# Mutations in a minibinder against an ImmA/IrrE family metallo-endopeptidase

The target is an ImmA/IrrE family metallo-endopeptidase from Bacilli.

Target sequence: MDKIDFTLKKLLKKHETNDVEKLIKCSGILLLHTELDRDTWGFTCSHKRITSIVINQNLTHETSTFVMAHELGHALLHKGVNTPFLRNVTTGTFIPRIEKEANQFAFKLLLNSFENYEAMTKYQILDTLSLPDEMERFIKK

Starting binder sequence: QKIDITLEGTSEQFKALVEALKDNKAAAKAFARALLNDADGNPDVTVTITIDGKELTKEEIKELGEKILRELQ

Here is the predicted structure of the unmutated complex.
Amino acid sequence: MDKIDFTLKKLLKKHETNDVEKLIKCSGILLLHTELDRDTWGFTCSHKRITSIVINQNLTHETSTFVMAHELGHALLHKGVNTPFLRNVTTGTFIPRIEKEANQFAFKLLLNSFENYEAMTKYQILDTLSLPDEMERFIKK
Amino acid sequence: QKIDITLEGTSEQFKALVEALKDNKAAAKAFARALLNDADGNPDVTVTITIDGKELTKEEIKELGEKILRELQ
Repeated sequence: MDKIDFTLKKLLKKHETNDVEKLIKCSGILLLHTELDRDTWGFTCSHKRITSIVINQNLTHETSTFVMAHELGHALLHKGVNTPFLRNVTTGTFIPRIEKEANQFAFKLLLNSFENYEAMTKYQILDTLSLPDEMERFIKK
Repeated sequence: QKIDITLEGTSEQFKALVEALKDNKAAAKAFARALLNDADGNPDVTVTITIDGKELTKEEIKELGEKILRELQ
């Protein structure tokens, strides 16, 4: 079992929910929805090993849910690592390993009721989650 | 559009949030402005902050917003 699957399984068993906001709060992480610049969707930040997640309040519900799942992935998988802000705009062709891991965590969490996530096409994933087509860039198989 | 900020946590969690936000000045300023607008009675902003089970008063929310802005300079 890889570290993403192990982390996800442990999280879901401990809290017995797949509601992302509840999972964040039950994990001892403050969740702040506030105004951010248009191109910044969210980020994870920490001080003295205490983690907070900040989300752009102007996102749609579905986009906000993905961003919260992505940032929760950072909080659980990448403790003590400076992680980049999740942004609306394209930043280049390279996607850092920790961003790929946070994306994989997010999609596995949000598709938890779909046992064949690995077989789904990127368009099936976007449609299932009601995410806009431009979020295709977060789906790297 | 209306701003609704609801935060509940321990004193340690809130202190950590405020300190961590200082590394993102734009986010820190936005949060502080929301606090001040709520304290001034702006109907488009609602802030509810509970620390260790005690809800902050509007005076405490105002002081927090002012402190954050002061510390960003």

All structures and binding changes described here are computational predictions, not laboratory measurements.

## Helix 1 and strand 1 of the binder

The first variant carries L17F in binder helix 1, where the leucine rests against target L30 and S52. Judged against the starting design, its predicted hold on the target is much looser. The phenylalanine keeps both contacts and adds target L32, but binder Q13 loses touch with target L30. The ring may be too bulky to fit without displacing its neighbors.

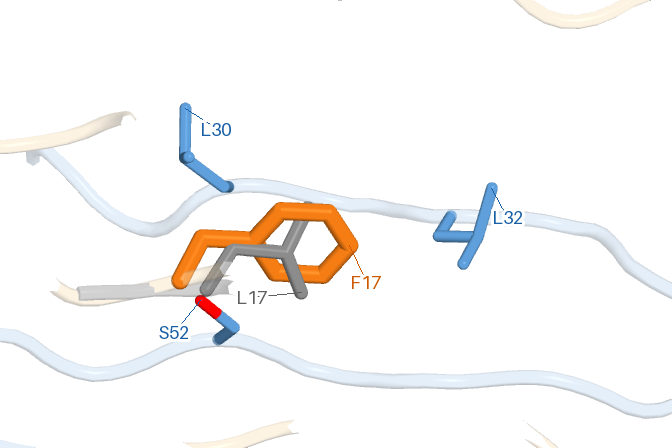
L17F beside target L30, L32 and S52, with the old side chain in gray, the new one in orange and target residues in blue. In every panel, a dashed line is a polar contact in that particular model; a bond that most other predictions lack is treated as absent in the text.

L7R replaces a leucine in binder strand 1 that contacts target L32. In this variant, predicted recognition of the target is far poorer than in the starting design. No reliable bound arrangement emerges, plausibly because a charged side chain is costly to bury against a nonpolar one.

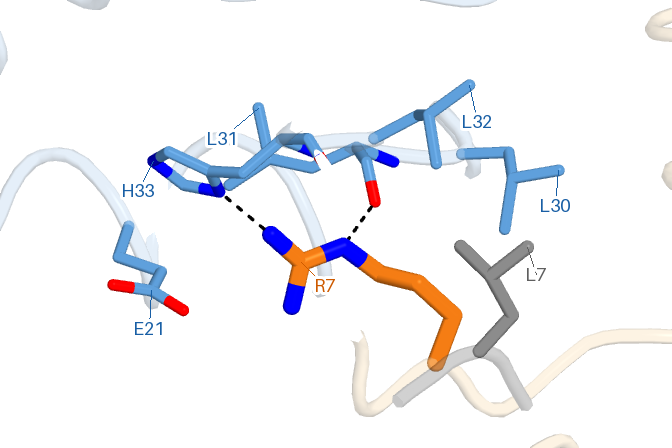
L7R with target E21, L30, L31, L32 and H33.

I5Y alters another strand 1 residue that lies against target L32. Its predicted effect is to leave binding about as it is, and it is not kept. The tyrosine retains L32, reaches target H33 and T34, and forms hydrogen bonds to T34 and the H33 backbone. Elsewhere, binder N24 and A27 lose target F85 and F43, respectively, which may cancel the gain.

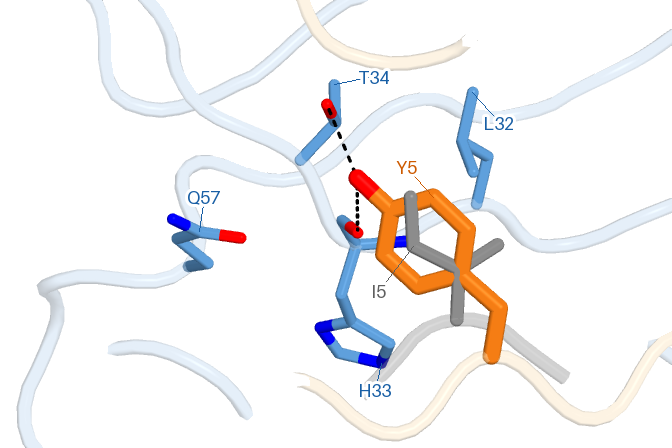
I5Y with target L32, H33, T34 and Q57.

L17A shortens the binder leucine that meets target L30 and S52. Of the two, the starting design and this variant, the starting design is predicted to bind far better. The variant cannot be placed on the target with confidence. Alanine probably leaves a gap where leucine filled the space between the proteins.

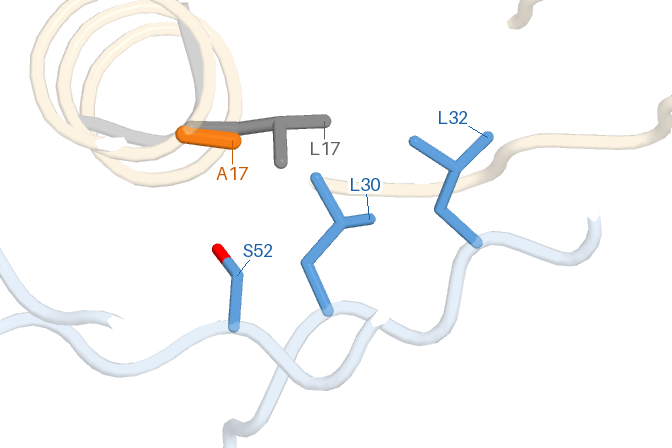
L17A with target L30, L32 and S52.

Binder L21, in helix 1, only grazes target L32, F43 and V54. Replacing it through L21F greatly weakens predicted binding. The ring makes fuller contact with L32, but binder L17 separates from target S52. Light contact evidently need not mean spare room, and the larger residue may shift the helix.

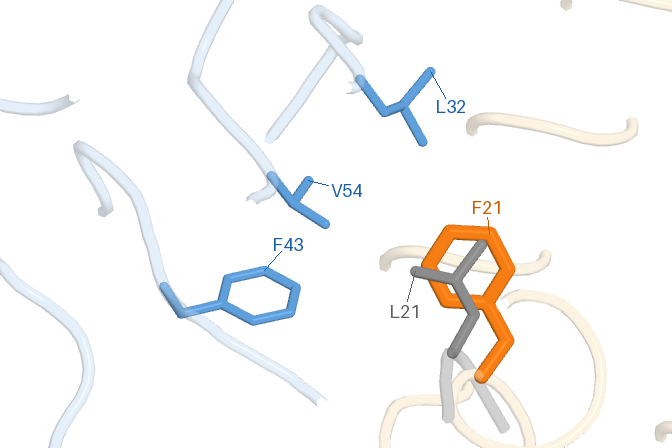
L21F with target L32, F43 and V54.

I5F puts phenylalanine in place of the binder isoleucine next to target L32. Against the starting design, the variant's computed grip is much looser. The ring still touches L32, while binder N24 loses target F85. It makes none of the hydrogen bonds seen with tyrosine, suggesting that an aromatic ring here carries a cost that those polar contacts can offset.

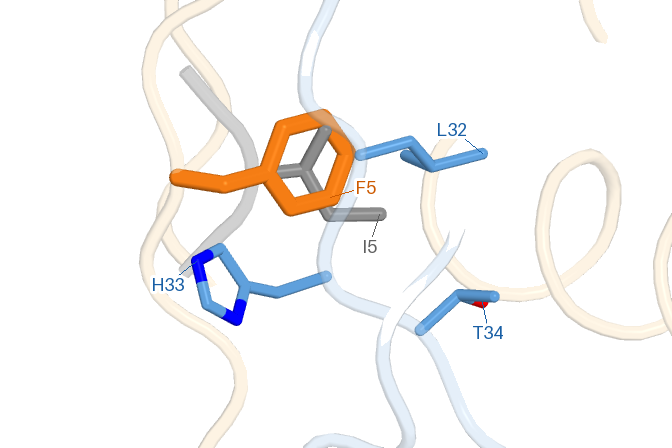
I5F with target L32, H33 and T34.

## Helix 2, helix 1 and the connecting loop

A30R lengthens a residue in binder helix 2 that sits against target E35. Predicted recognition of the target improves over the starting design, and this variant becomes the best design so far. The arginine forms salt bridges with target E35 and D37 and lies against L36. A long, positive side chain likely suits this acidic loop, pairing its tip with the carboxylates while its stem covers the leucine.

Other contacts shift too. Binder L7 gains target L30, binder L17 gains L32, and the backbone of binder K2 hydrogen-bonds to target Q57, while binder N24 loses F85.

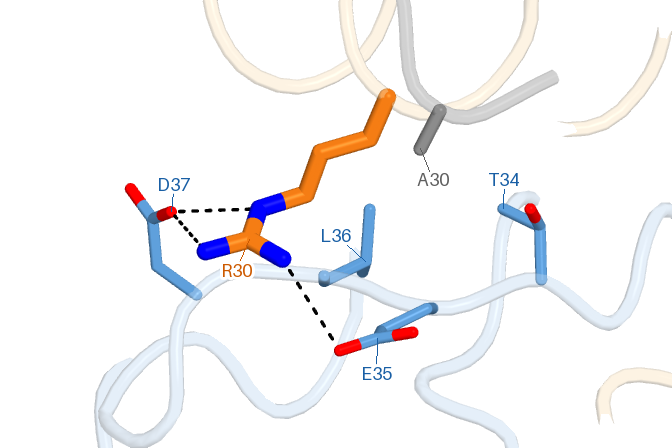
A30R with target T34, E35, L36 and D37.

On the A30R background, A16L enlarges a helix 1 alanine that touches target I50. The mutation is predicted to weaken binding severely. No dependable binding geometry is found. The helix probably passes too close to the target here to accommodate a leucine.

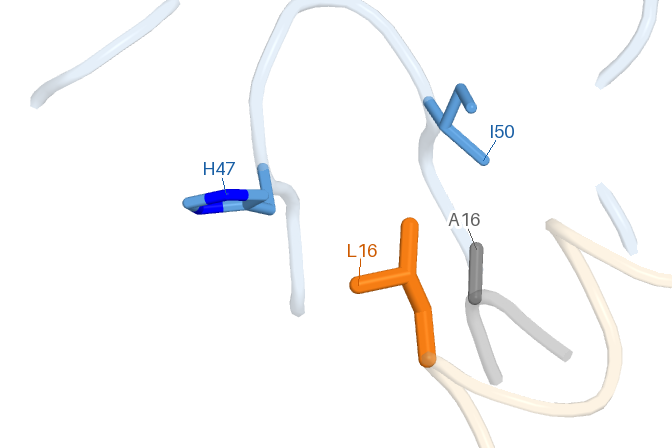
A16L with target H47 and I50.

N24F changes the binder loop between helices 1 and 2, where the asparagine contacts target F43. Of the best design so far and this variant, the variant is the better predicted binder, so N24F is carried forward with A30R. The phenylalanine keeps F43 and adds target C45 and N82, although binder E12 loses a contact with target I50. A broad aromatic face probably covers this largely nonpolar patch better than a small amide does.

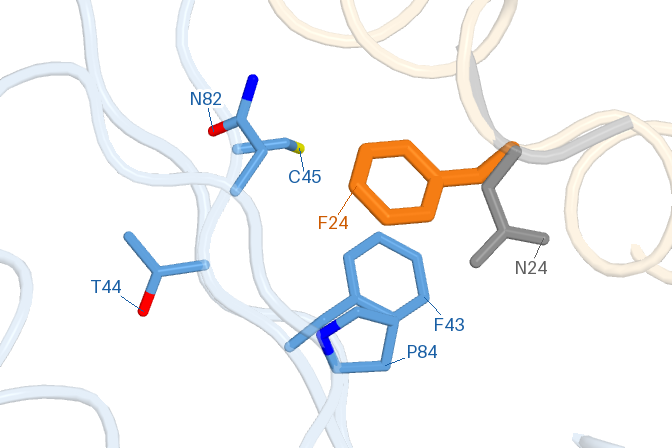
N24F with target F43, T44, C45, N82 and P84.

A34N replaces an alanine in binder helix 2 that has no consistent contact with the target. It has little effect on predicted binding and is not retained. The asparagine hydrogen-bonds to target E35, and binder I5 gains contact with target T34. A hydrogen bond at the rim may be worth little because water can satisfy the same groups.

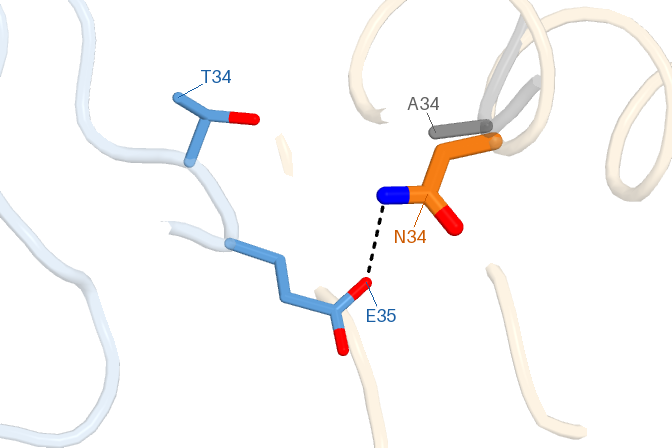
A34N with target T34 and E35.

A16V places a branched side chain where the binder alanine meets target I50. Judged against the best design so far, the variant's predicted hold is much looser. Valine touches target H47 as well as I50, and binder E12 regains I50. However, binder E19, A20 and F24 lose target H47, S46 and C45, respectively. Together with A16L, this suggests that extra bulk at position 16 pries the helix away from the target strand.

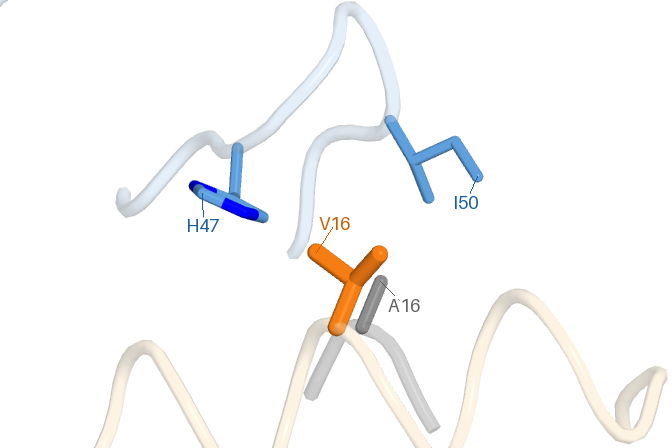
A16V with target H47 and I50.

## The binder's loops and its contacts with the target sheet

K54R exchanges one basic residue for another at a binder loop position with no lasting target contact. Predicted recognition is about equal to that of the best design so far, and the mutation is not kept. The arginine also makes no stable contact, consistent with a conservative change away from the interface.

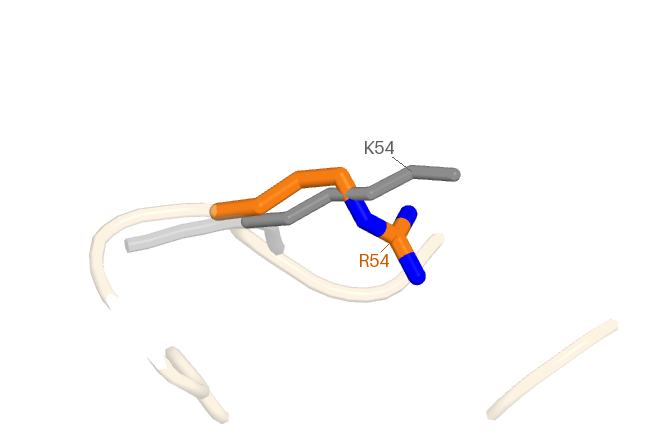
K54R, with no target residue close enough to be drawn.

F24L replaces the binder ring that covers target F43, C45 and N82. Its predicted effect is to weaken binding greatly. Leucine keeps F43 and picks up target F85 but loses C45 and N82. Nonpolar character alone seems insufficient here, and the ring's reach and flat shape probably matter.

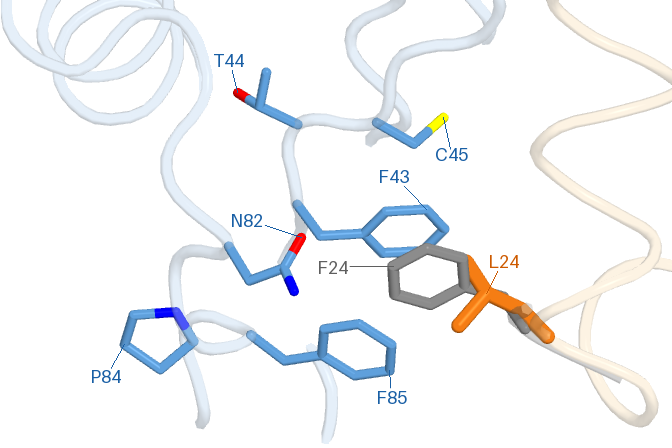
F24L with target F43, T44, C45, N82, P84 and F85.

L7Y alters the binder leucine that now contacts both target L30 and L32. Between the best design so far and this variant, the former is predicted to bind far better. Tyrosine only brushes L30 and no longer rests on L32. Binder I5 gains target T34, but binder Q1 loses its hydrogen bond to target N58. As with L7R, a larger, more polar residue appears to fit this leucine pair poorly.

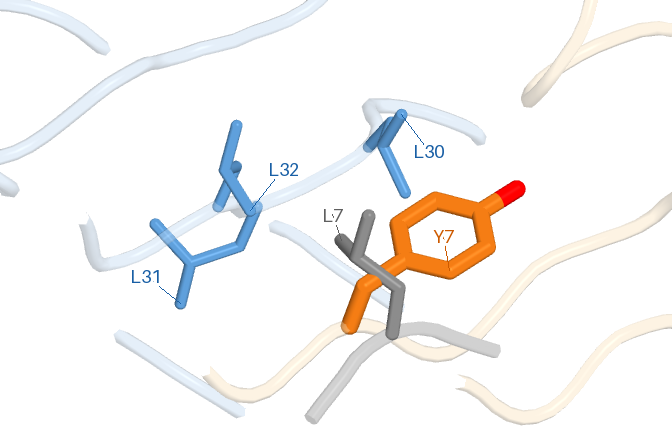
L7Y with target L30, L31 and L32.

F24S puts a small polar residue in place of the binder phenylalanine on target F43, C45 and N82. It weakens predicted binding. Serine gives up all three contacts and touches only target F85, and the hydrogen bond from binder Q1 to target N58 disappears. The likely cause is that serine leaves the patch uncovered.

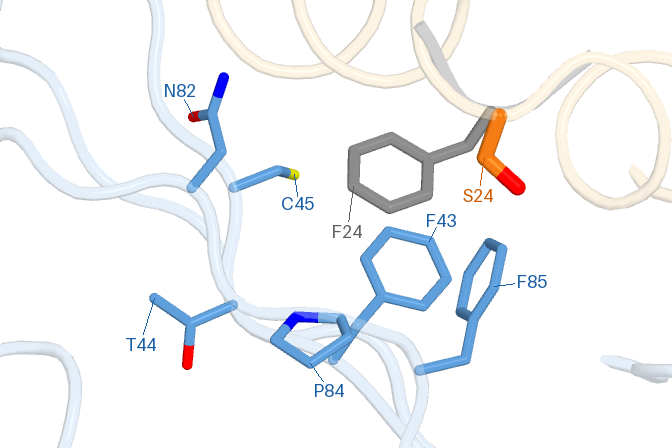
F24S with target F43, T44, C45, N82, P84 and F85.

L17R introduces a charge at the binder leucine facing target L30 and S52. Relative to the best design so far, the modelled hold on the target is much looser. The variant has no trustworthy bound position, perhaps because the charge would be buried without a partner. With the phenylalanine and alanine results, this points to a site that needs a nonpolar residue of about leucine's size.

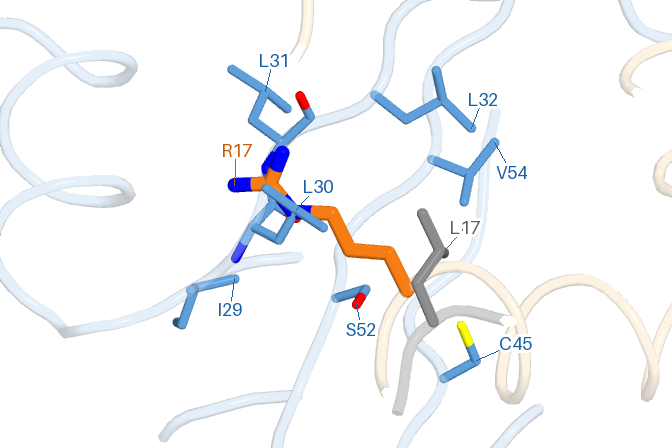
L17R, laid onto the earlier design's pose, with target I29, L30, L31, L32, C45, S52 and V54.

F24V substitutes valine for the binder ring lying across target F43, C45 and N82. Predicted recognition is poorer than in the best design so far. Valine retains only F43. Binder E12 regains target I50, while binder Q1 loses its hydrogen bond to target N58. All three smaller replacements lose C45 and N82, which supports a role for the ring's coverage, but the contacts do not explain why leucine fares worse than serine or valine.

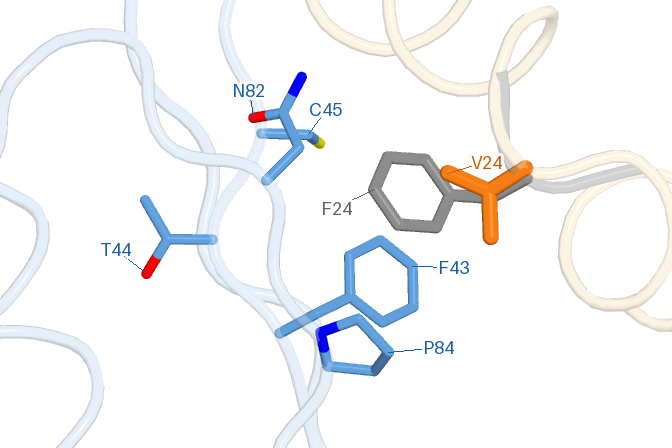
F24V with target F43, T44, C45, N82 and P84.

## What the predictions favor at this interface

The best design overall combines A30R and N24F. It is predicted to bind better than the starting design, and its interface is modelled with confidence.

Final binder sequence: QKIDITLEGTSEQFKALVEALKDFKAAAKRFARALLNDADGNPDVTVTITIDGKELTKEEIKELGEKILRELQ

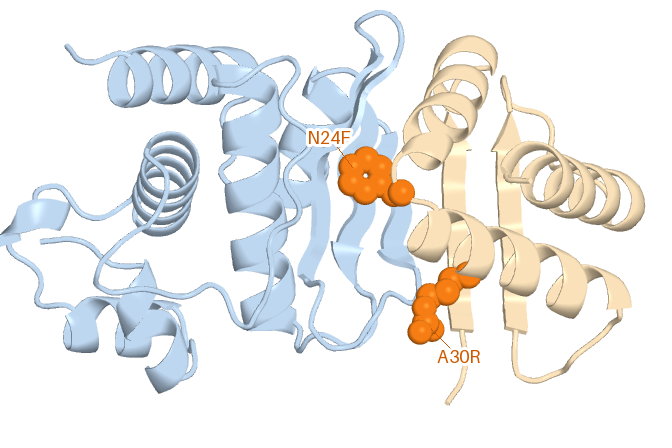
The final complex, with the target in pale blue, the binder in pale orange and the side chains that differ from the start as orange spheres.

The predictions favor a closely fitted nonpolar center against the target's strands. Binder L7 rests on target L30 and L32, binder L17 on L30 and S52, and binder L21 on F43. Leucine outperforms every replacement tried at these three positions. Alanine is favored at binder position 16, opposite target I50, where the helix seems to need a close approach. Binder Q13, E19, A20, A27 and F31 also contribute contacts, but their preferences are untested.

Around this center, the predictions favor an aromatic ring at binder position 24 to span target F43, C45 and N82. They also favor arginine at binder position 30, facing the acidic loop. In the final model it lies on target L36 and pairs with D37, although the E35 salt bridge is no longer seen.

The changes to avoid are charge or aromatic bulk at binder positions 7 and 17, a much smaller residue at 17, added bulk at 16 or 21, phenylalanine at 5, and loss of the ring at 24. Extra hydrogen bonds from positions 5 and 34 bring no net predicted gain, so a new contact is best judged together with what happens across the rest of the interface.